The target was a peptidyl-prolyl cis-trans isomerase.

Target sequence: MTTIEKDKVASIHYKLTNDAGDVVDTSQGREPLEYLHGHGNIVAGLENALTGKSEGESLKVSVSPEEGYGQPDESLVIDVPREHLPVEELAPGMRFSAETSAGMRLFTVQEVGEDKVKLDGNHPLAGETLHFEVDVVGVRDAQPEEISHGHVHGPGGHSHEEEEGEGGGCGEGCGCH

Starting binder sequence: QNSSGFRFKDKNGKTYYVEINFGDLDLISKLSEDAKERFRKNKHRLYRFFLKELPGLYNEFKKFMKKLQ

Backbone model:
């Protein structure tokens, strides 16, 4: 029986609820989520709970903010000049990702002023305990290129369209260059 | 000002703007050829980012990246 461990690709169905019982995310009605295990590609608390599980297993796990999306950090609420956001219809609640000195980060618009925009770099679920219900629906070995790139490329890892310029060719399920 | 971005909708119809700015905070409402190339150049980082930060949008992001190639 194949178990989830580093360099395995796990396929899961999940439902994520907050402390209020709201469903904040789910794979129900969609394809399973595939991820490369042991590379920090999902929140740490969930990755740790899935270690050692096999296809057909189900689990419930509650993930603290420390092992999830962190505690709210007021230093991540920043003001930026309005002209740095060249969007005419900028509004509170809009979200975007941007490169920072600490890597890519998700921002949410909190306030739009005449000269400045207040952005919140905290994950929307920061400070939340994450209540997962998970079904493991598949476990497979990762392909060498998936390990090299640190993420899943698709079923079987045979597509190379995620590789810029390599071969220029198509495998099954690839687009043309 | 160098920027690259795209937009997509989640299952509830909410529009998201995804932007990669190497040194700046920018938002792009349209995708240029320069923006497409920046997404291709950073694709591995983007796959990992969406999976961890926005798992509910990860499948839509994968579809977008396949169309981009």
């Amino acid at each position: 029986m194949t178990t989830i461990e580093k360099d395995k690709v796990a396929s899961i169905h999940y439902k994520l609820t907050n402390d209020a019982g709201d469903v904040v995310d789910t794979s129900q009605g969609r394809e399973p989520l595939e991820y490369l295990h042991g590379h920090g590609n999902i929140v740490a608390g969930l990755e740790n709970a899935l270690t050692g599980k096999s296809e057909g297993e189900s689990l419930k796990v509650s993930v603290s903010p420390e092992e999830g999306y962190g505690q709210p950090d007021e230093s991540l609420v920043i003001d930026v000049p309005r002209e740095h956001l060249p969007v005419e219809e900028l509004a509170p609640g809009m979200r975007f990702s941007a490169e920072t000195s600490a890597g890519m980060r998700l921002f949410t618009v909190q306030e739009v002023g005449e000269d400045k925009v207040k952005l919140d770099g905290n994950h929307p679920l920061a400070g939340e305990t994450l209540h997962f219900e998970v079904d493991v629906v598949g476990v497979r070995d990762a392909q060498p290129e998936e390990i090299s790139h640190g993420h899943v490329h698709g079923p079987g890892g045979h597509s190379h369209e995620e590789e810029e310029g390599e071969g220029g060719g198509c495998g099954e399920g690839c687009g043309c260059h | 000002q160098n920027s690259s971005g795209f937009r997509f909708k989640d299952k509830n119809g909410k529009t998201y703007y995804v932007e990669i700015n190497f040194g700046d905070l920018d938002l792009i409402s349209k995708l240029s050829e320069d923006a497409k190339e920046r997404f291709r150049k950073n694709k591995h980082r983007l796959y990992r980012f969406f999976l961890k930060e926005l798992p509910g949008l990860y499948n839509e992001f994968k579809k977008f990246m396949k169309k981009l190639q």

All structures and outcomes described here were predicted by computation, and none was measured in an experiment.

The first step changed binder lysine 43 to tyrosine, which was predicted to be tolerated, leaving the variant about level with the starting design. From the first helix, Lys43 had rested against the target's Glu162, and the tyrosine lay against neighboring Glu163 instead. A positive charge beside this acidic stretch apparently mattered little. The starting design remained the reference, the best design so far, on which each new substitution was made and against which it was judged.

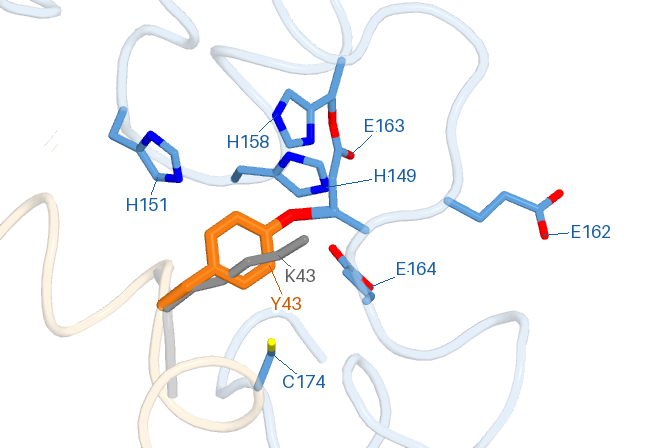
Binder lysine 43 to tyrosine, with the old side chain in gray, the new one in orange and target residues, including Glu162, Glu163 and Glu164, in blue. Each close-up shows one of several predicted models, with close polar atoms joined by dashes; the text follows the consensus of the predictions, so the two can differ.

Changing lysine 52 to asparagine, further along the same binder helix, was predicted to be damaging. The backbone hydrogen bonds to target Asn41 and Tyr69 survived, and the asparagine added one to the backbone of target Gly40, but the lysine's packing against Asn41 and Ile42 disappeared. The long aliphatic part of lysine probably filled space that a short amide could not. Lys52 stayed.

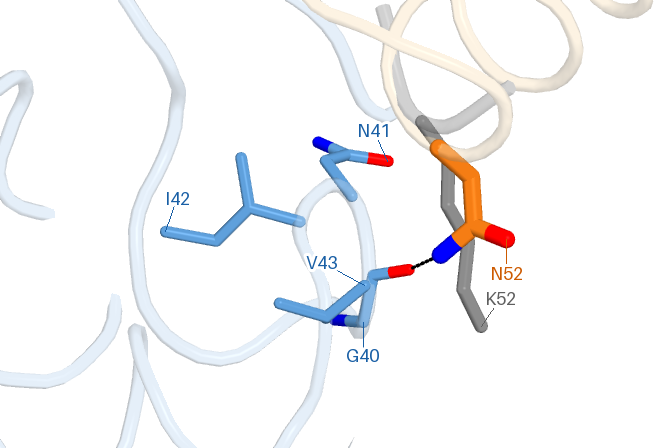
Binder lysine 52 to asparagine, beside target Gly40, Asn41, Ile42 and Val43.

In the binder's first strand, serine 4 to leucine was predicted to be advantageous. The serine had made no lasting contact, whereas the leucine packed against target Arg95 and Phe96. The pose shifted, with binder Gly5 forming backbone-to-backbone hydrogen bonds to target Arg95 and Ser97, and binder Arg7 bonding to the backbone of target His84, although binder Arg48 came away from target Gly150. A hydrophobic side chain here seemed to hold the strand where it could pair with a target strand. This variant became the reference.

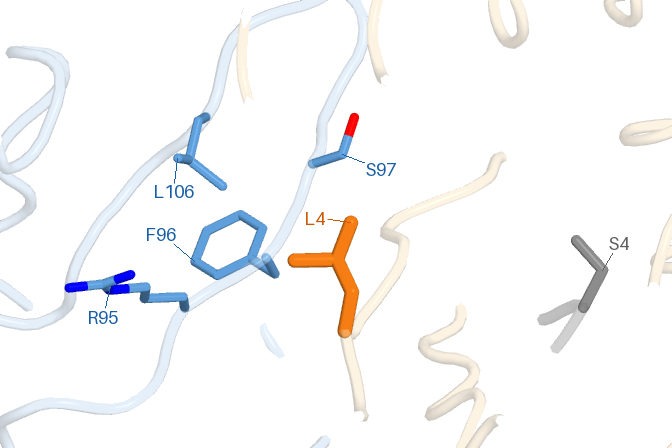
Binder serine 4 to leucine, with the old binder laid onto the new pose, near target Arg95, Phe96, Ser97 and Leu106.

The next step combined proline 55 to phenylalanine with asparagine 59 to tyrosine in the binder's second helix, and was predicted to be severely damaging. Pro55 had touched target Leu33, while the phenylalanine also reached target Tyr14, Ile42 and Leu46 and bonded through its backbone to Asp25. Asn59 had hydrogen-bonded to the backbone of target Glu31 and Pro32, and the tyrosine bonded to that of Glu31 and Leu33 while packing against both and Arg30. The pose moved, binder Lys62 gained a salt bridge to target Glu31, and binder Arg7 lost its bond to target His84. These mostly added contacts did not explain the result, and neither substitution was kept.

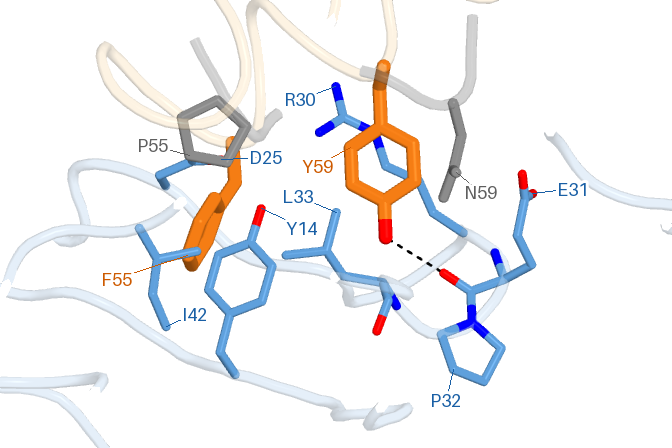
Binder proline 55 to phenylalanine and asparagine 59 to tyrosine, among target Tyr14, Asp25, Arg30, Glu31, Pro32, Leu33 and Ile42.

Binder phenylalanine 49 to serine, together with proline 55 to asparagine, was also predicted to be severely damaging. In the reference, Phe49 extended from the first helix across target Ser97, Met104, Arg105 and Leu106, and Pro55 sat against target Leu33. The variant could not be placed reliably on the target, so its contacts were unknown. Replacing nonpolar packing groups with small polar ones plausibly undermined the interface, though the share of each substitution was unresolved. The reference stood.

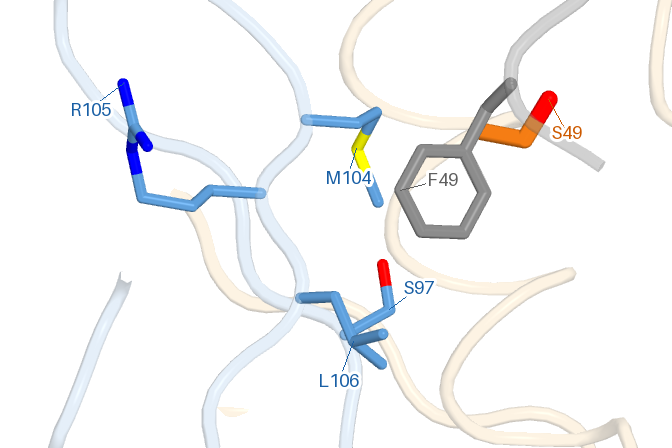
Binder phenylalanine 49 to serine, with the variant laid onto the earlier design's pose, facing target Ser97, Met104, Arg105 and Leu106.

Lysine 43 to glutamine was predicted to be tolerated, with no real change. In this reference the binder's lysine only grazed target Glu164, and the glutamine found no stable partner. As with tyrosine, removing the charge seemed to cost little, and the reference kept its lysine.

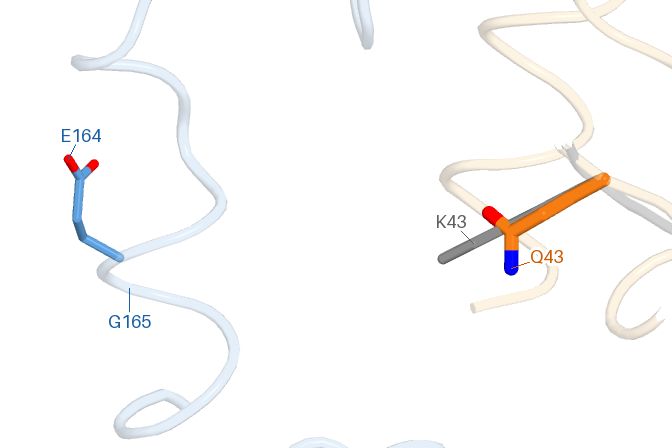
Binder lysine 43 to glutamine, near target Glu164 and Gly165.

Nearby in the binder's first helix, arginine 40 to asparagine was predicted to be neutral. Neither side chain engaged the target consistently, which probably explained why length and charge made so little difference. The substitution was not carried forward.

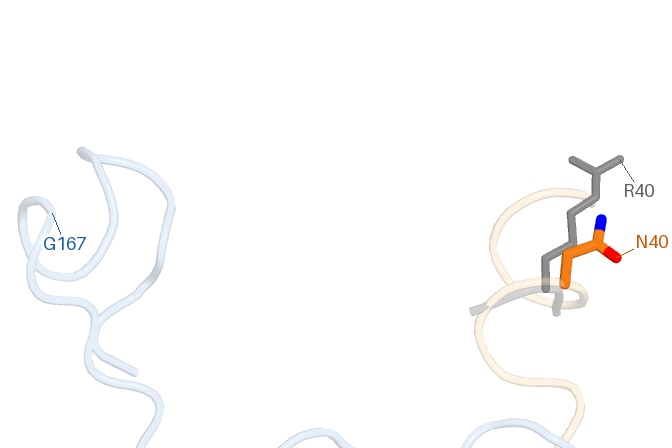
Binder arginine 40 to asparagine, shown with target Gly167.

At the end of that helix, glutamate 53 to tyrosine was predicted to be tolerated but brought no gain. Both residues packed against target His123 and hydrogen-bonded to it through their backbone, and the tyrosine ring also met target Tyr69. The useful interaction may have been mainly the backbone bond, which either residue could supply. The reference was unchanged.

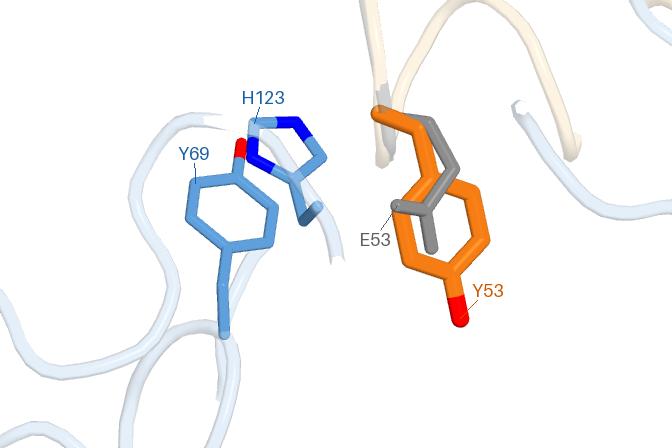
Binder glutamate 53 to tyrosine, beside target Tyr69 and His123.

Back in the binder's first strand, phenylalanine 6 to tyrosine was predicted to be damaging. The phenylalanine had brushed target Phe96 and Ser97, whereas the tyrosine settled against target Met104. The added hydroxyl may have been poorly accommodated beside the paired strands, though the contacts gave no clear reason. Phe6 remained.

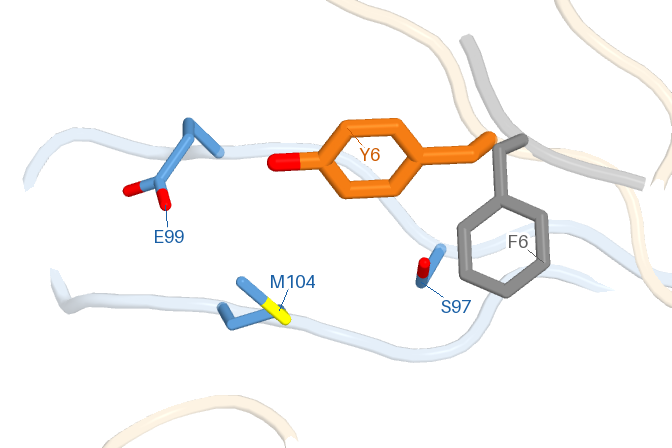
Binder phenylalanine 6 to tyrosine, near target Ser97, Glu99 and Met104.

Lysine 41 to serine, in the binder's first helix, was predicted to make little difference. The lysine had lain against target Glu166, and the shorter serine had no persistent contact. Another link to the target's acidic stretch thus appeared dispensable, and the reference stayed as it was.

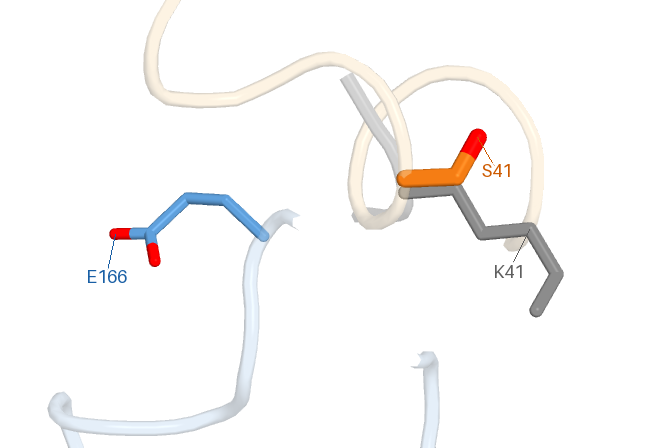
Binder lysine 41 to serine, shown with target Glu166.

When tyrosine 47 to glutamate was combined with glutamate 53 to tyrosine, the pair was predicted to be neutral. Binder Tyr53 met target Tyr69 and His123, as it had when introduced alone. Binder Tyr47, also in the first helix, had leaned on target His151, and the glutamate preserved that packing and added a hydrogen bond. Meanwhile binder His44 lost its packing and hydrogen bond to His151, and binder Tyr58 came against it. The target histidine appeared to have exchanged partners for no net benefit, and neither substitution was adopted.

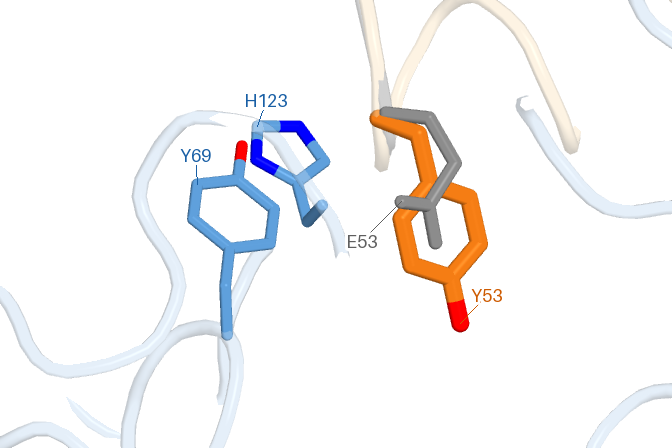
Binder glutamate 53 to tyrosine in the paired variant, with target Tyr69 and His123.

In the binder's second strand, tyrosine 17 to arginine was predicted to be damaging. The tyrosine had covered target Val87 and Phe96, but the arginine reached only Val87, and binder Gly5 lost its backbone hydrogen bond to target Arg95. A flexible, charged side chain probably suited this hydrophobic patch less well than a ring, and may have loosened the adjacent strand pairing. Tyr17 was retained.

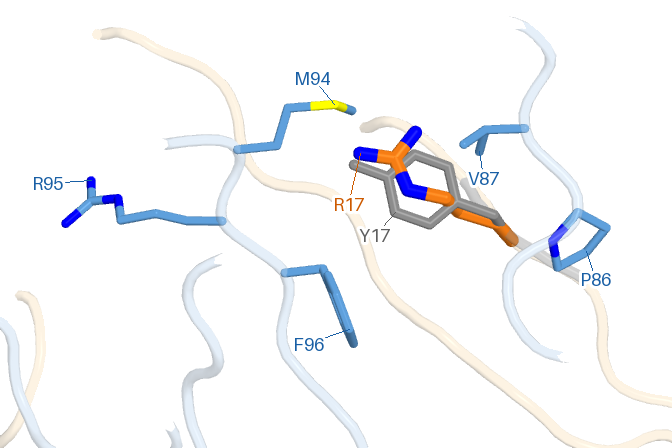
Binder tyrosine 17 to arginine, facing target Pro86, Val87, Met94, Arg95 and Phe96.

A step joining lysine 62 to tyrosine, in the binder's second helix, with glutamine 69 to tyrosine, at its C-terminus, was predicted to be damaging. Lys62 had only skimmed target Glu34, while Tyr62 lay along target His153, Gly154 and Pro155 and hydrogen-bonded to the His153 backbone. Binder residue 69 had no regular partner in either form. Elsewhere, binder Arg48 regained target Gly150, but binder Leu51 left target Ile42 and binder Asn59 lost its bond to the backbone of target Glu31. The new contacts may have come at the expense of more useful ones. Both substitutions were dropped.

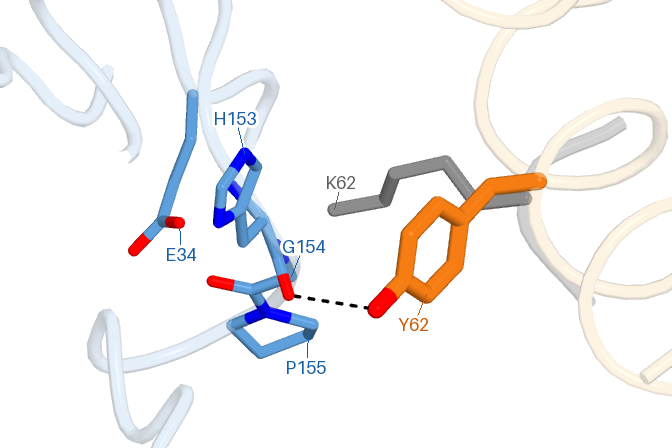
Binder lysine 62 to tyrosine, with target Glu34, His153, Gly154 and Pro155.

Binder leucine 4 to arginine, accompanied by lysine 63 to arginine in the second helix, was predicted to be damaging. Arg4 gave up the leucine's seat on target Arg95 and Phe96 for glancing contact with Glu83 and His84, and Arg63 lacked the lysine's faint contact with target Glu31. The pose shifted, bringing binder Phe6 onto target Ile78 and Val80 and binder Phe8 onto Ile78. Binder Gly5 lost both strand-pairing hydrogen bonds, and binder Arg7 its bond to target His84. This fitted the idea of a hydrophobic anchor at position 4, although the two effects were not separated. The reference held.

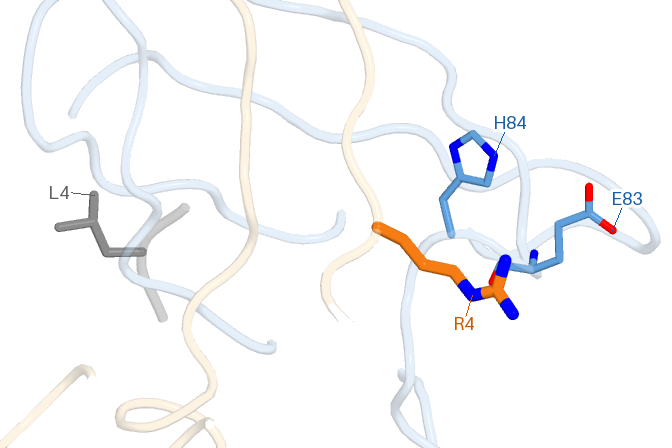
Binder leucine 4 to arginine, with the old binder laid onto the new pose, near target Glu83 and His84.

Glycine 5 to aspartate and lysine 43 to arginine, made together in the binder, were predicted to be damaging. The aspartate pressed against target Phe96 and kept the backbone bond to Ser97 but not the one to Arg95, and binder Arg7 again released target His84. Position 43 merely traded a marginal contact with target Glu164 for one with Glu163. Since that position had accepted other side chains, disturbed strand pairing seemed the likelier cause, though the aspartate was not tested alone. Neither substitution was kept.

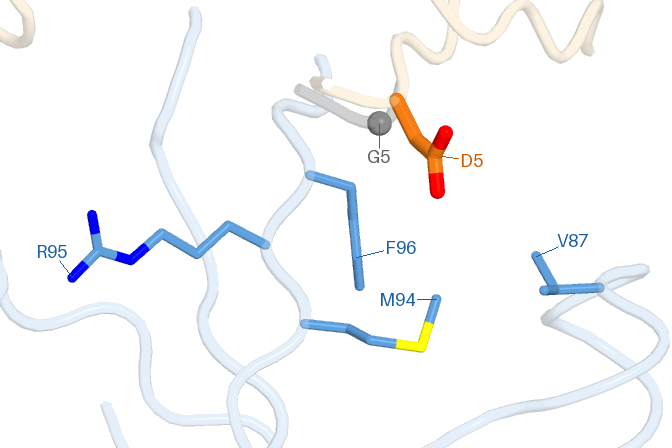
Binder glycine 5 to aspartate, beside target Val87, Met94, Arg95 and Phe96.

Pairing binder glycine 5 to alanine with phenylalanine 49 to tyrosine was predicted to be damaging. Like aspartate, alanine retained the backbone bond to target Ser97 and lost that to Arg95. Tyr49 hydrogen-bonded to target Ser97 and still covered it and Met104, but no longer reached Arg105 or Leu106. Binder Arg7 also parted from target His84, and binder Tyr17 from target Phe96. Either a methyl group in the paired strand or a hydroxyl on the ring could have spoiled a close fit. The reference kept Gly5 and Phe49.

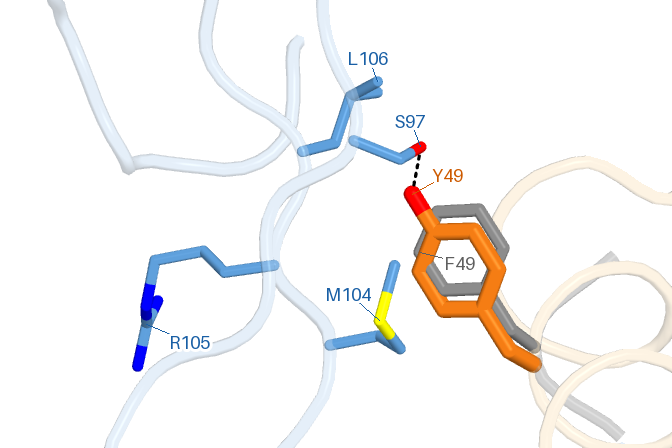
Binder phenylalanine 49 to tyrosine, facing target Ser97, Met104, Arg105 and Leu106.

Shortening binder leucine 4 to valine was predicted to be tolerated, with about the same result as the reference. Where leucine had packed against target Arg95 and Phe96, valine only lightly touched those two and Ser97. Set beside serine and arginine, this suggested that nonpolar character mattered more than the extent of packing. Leu4 stayed.

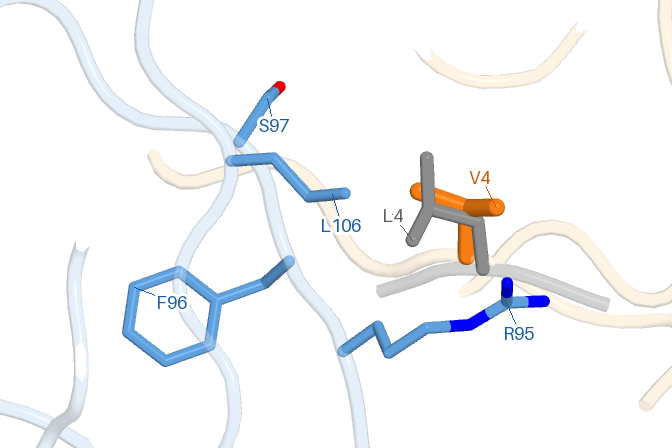
Binder leucine 4 to valine, near target Arg95, Phe96, Ser97 and Leu106.

Arginine 7 to isoleucine in the binder's first strand, with arginine 38 to tyrosine in its first helix, was predicted to be advantageous. The isoleucine preserved the packing against target Phe96 and the backbone bond to Ser97, while giving up the contact with Ala98 and the bond to His84, which thus appeared inessential. Arg38 had had no stable partner, and the tyrosine just grazed target Ser97 and Met104. Binder Thr15 came against target Pro86 and binder Arg45 against target Met104, while binder Tyr17 left target Phe96. Less polar side chains may have suited this largely hydrophobic surface, but neither substitution could be credited alone. Both were kept.

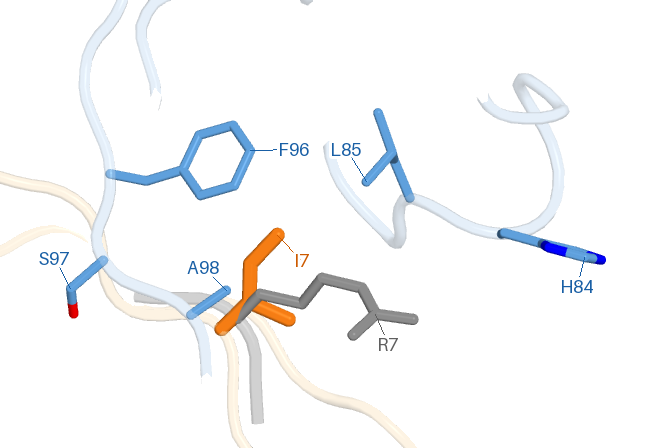
Binder arginine 7 to isoleucine, among target His84, Leu85, Phe96, Ser97 and Ala98.

That variant was the best overall. Its substitutions, serine 4 to leucine, arginine 7 to isoleucine and arginine 38 to tyrosine, were together predicted to be strongly advantageous over the start, and its interface was modelled with confidence.

Final binder sequence: QNSLGFIFKDKNGKTYYVEINFGDLDLISKLSEDAKEYFRKNKHRLYRFFLKELPGLYNEFKKFMKKLQ

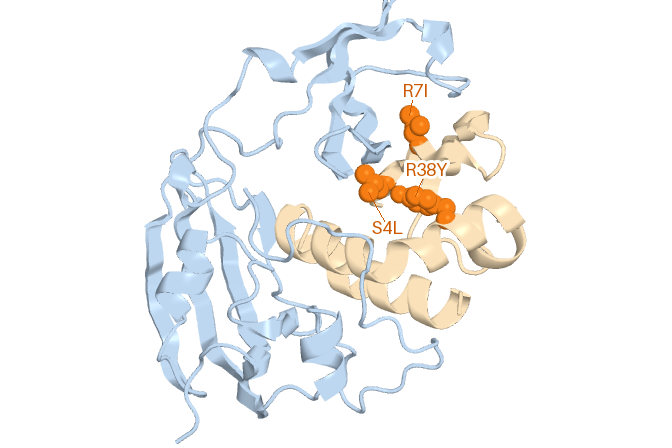
The whole final complex, with the target in pale blue, the binder in pale orange and the side chains that differ from the start as orange spheres.

The predictions favored a binder whose first strand paired with the target backbone at Arg95 and Ser97. That went with leucine or valine at binder position 4, glycine at 5, phenylalanine rather than tyrosine at 6, and a ring rather than arginine at 17, against target Pro86 and Val87. Binder Ile7 and Tyr38 were favored as a pair.

In the helices, the favored designs kept binder Phe49 over target Met104 and Leu106, the aliphatic parts of binder Leu51 and Lys52 against target Asn41 and Ile42, and binder Pro55 and Asn59 beside target Glu31 to Leu33. Binder positions 40, 41, 43, 47 and 53 accepted the alternatives tried without improving. The predictions disfavored shortening Lys52 to asparagine and, on the evidence of combined substitutions only, side chains at 5, more polar residues at 49, replacement of Pro55 and added rings along the second helix. Extra contacts alone were a poor guide, and every variant that lost the backbone bond between binder Gly5 and target Arg95 was predicted to fare worse.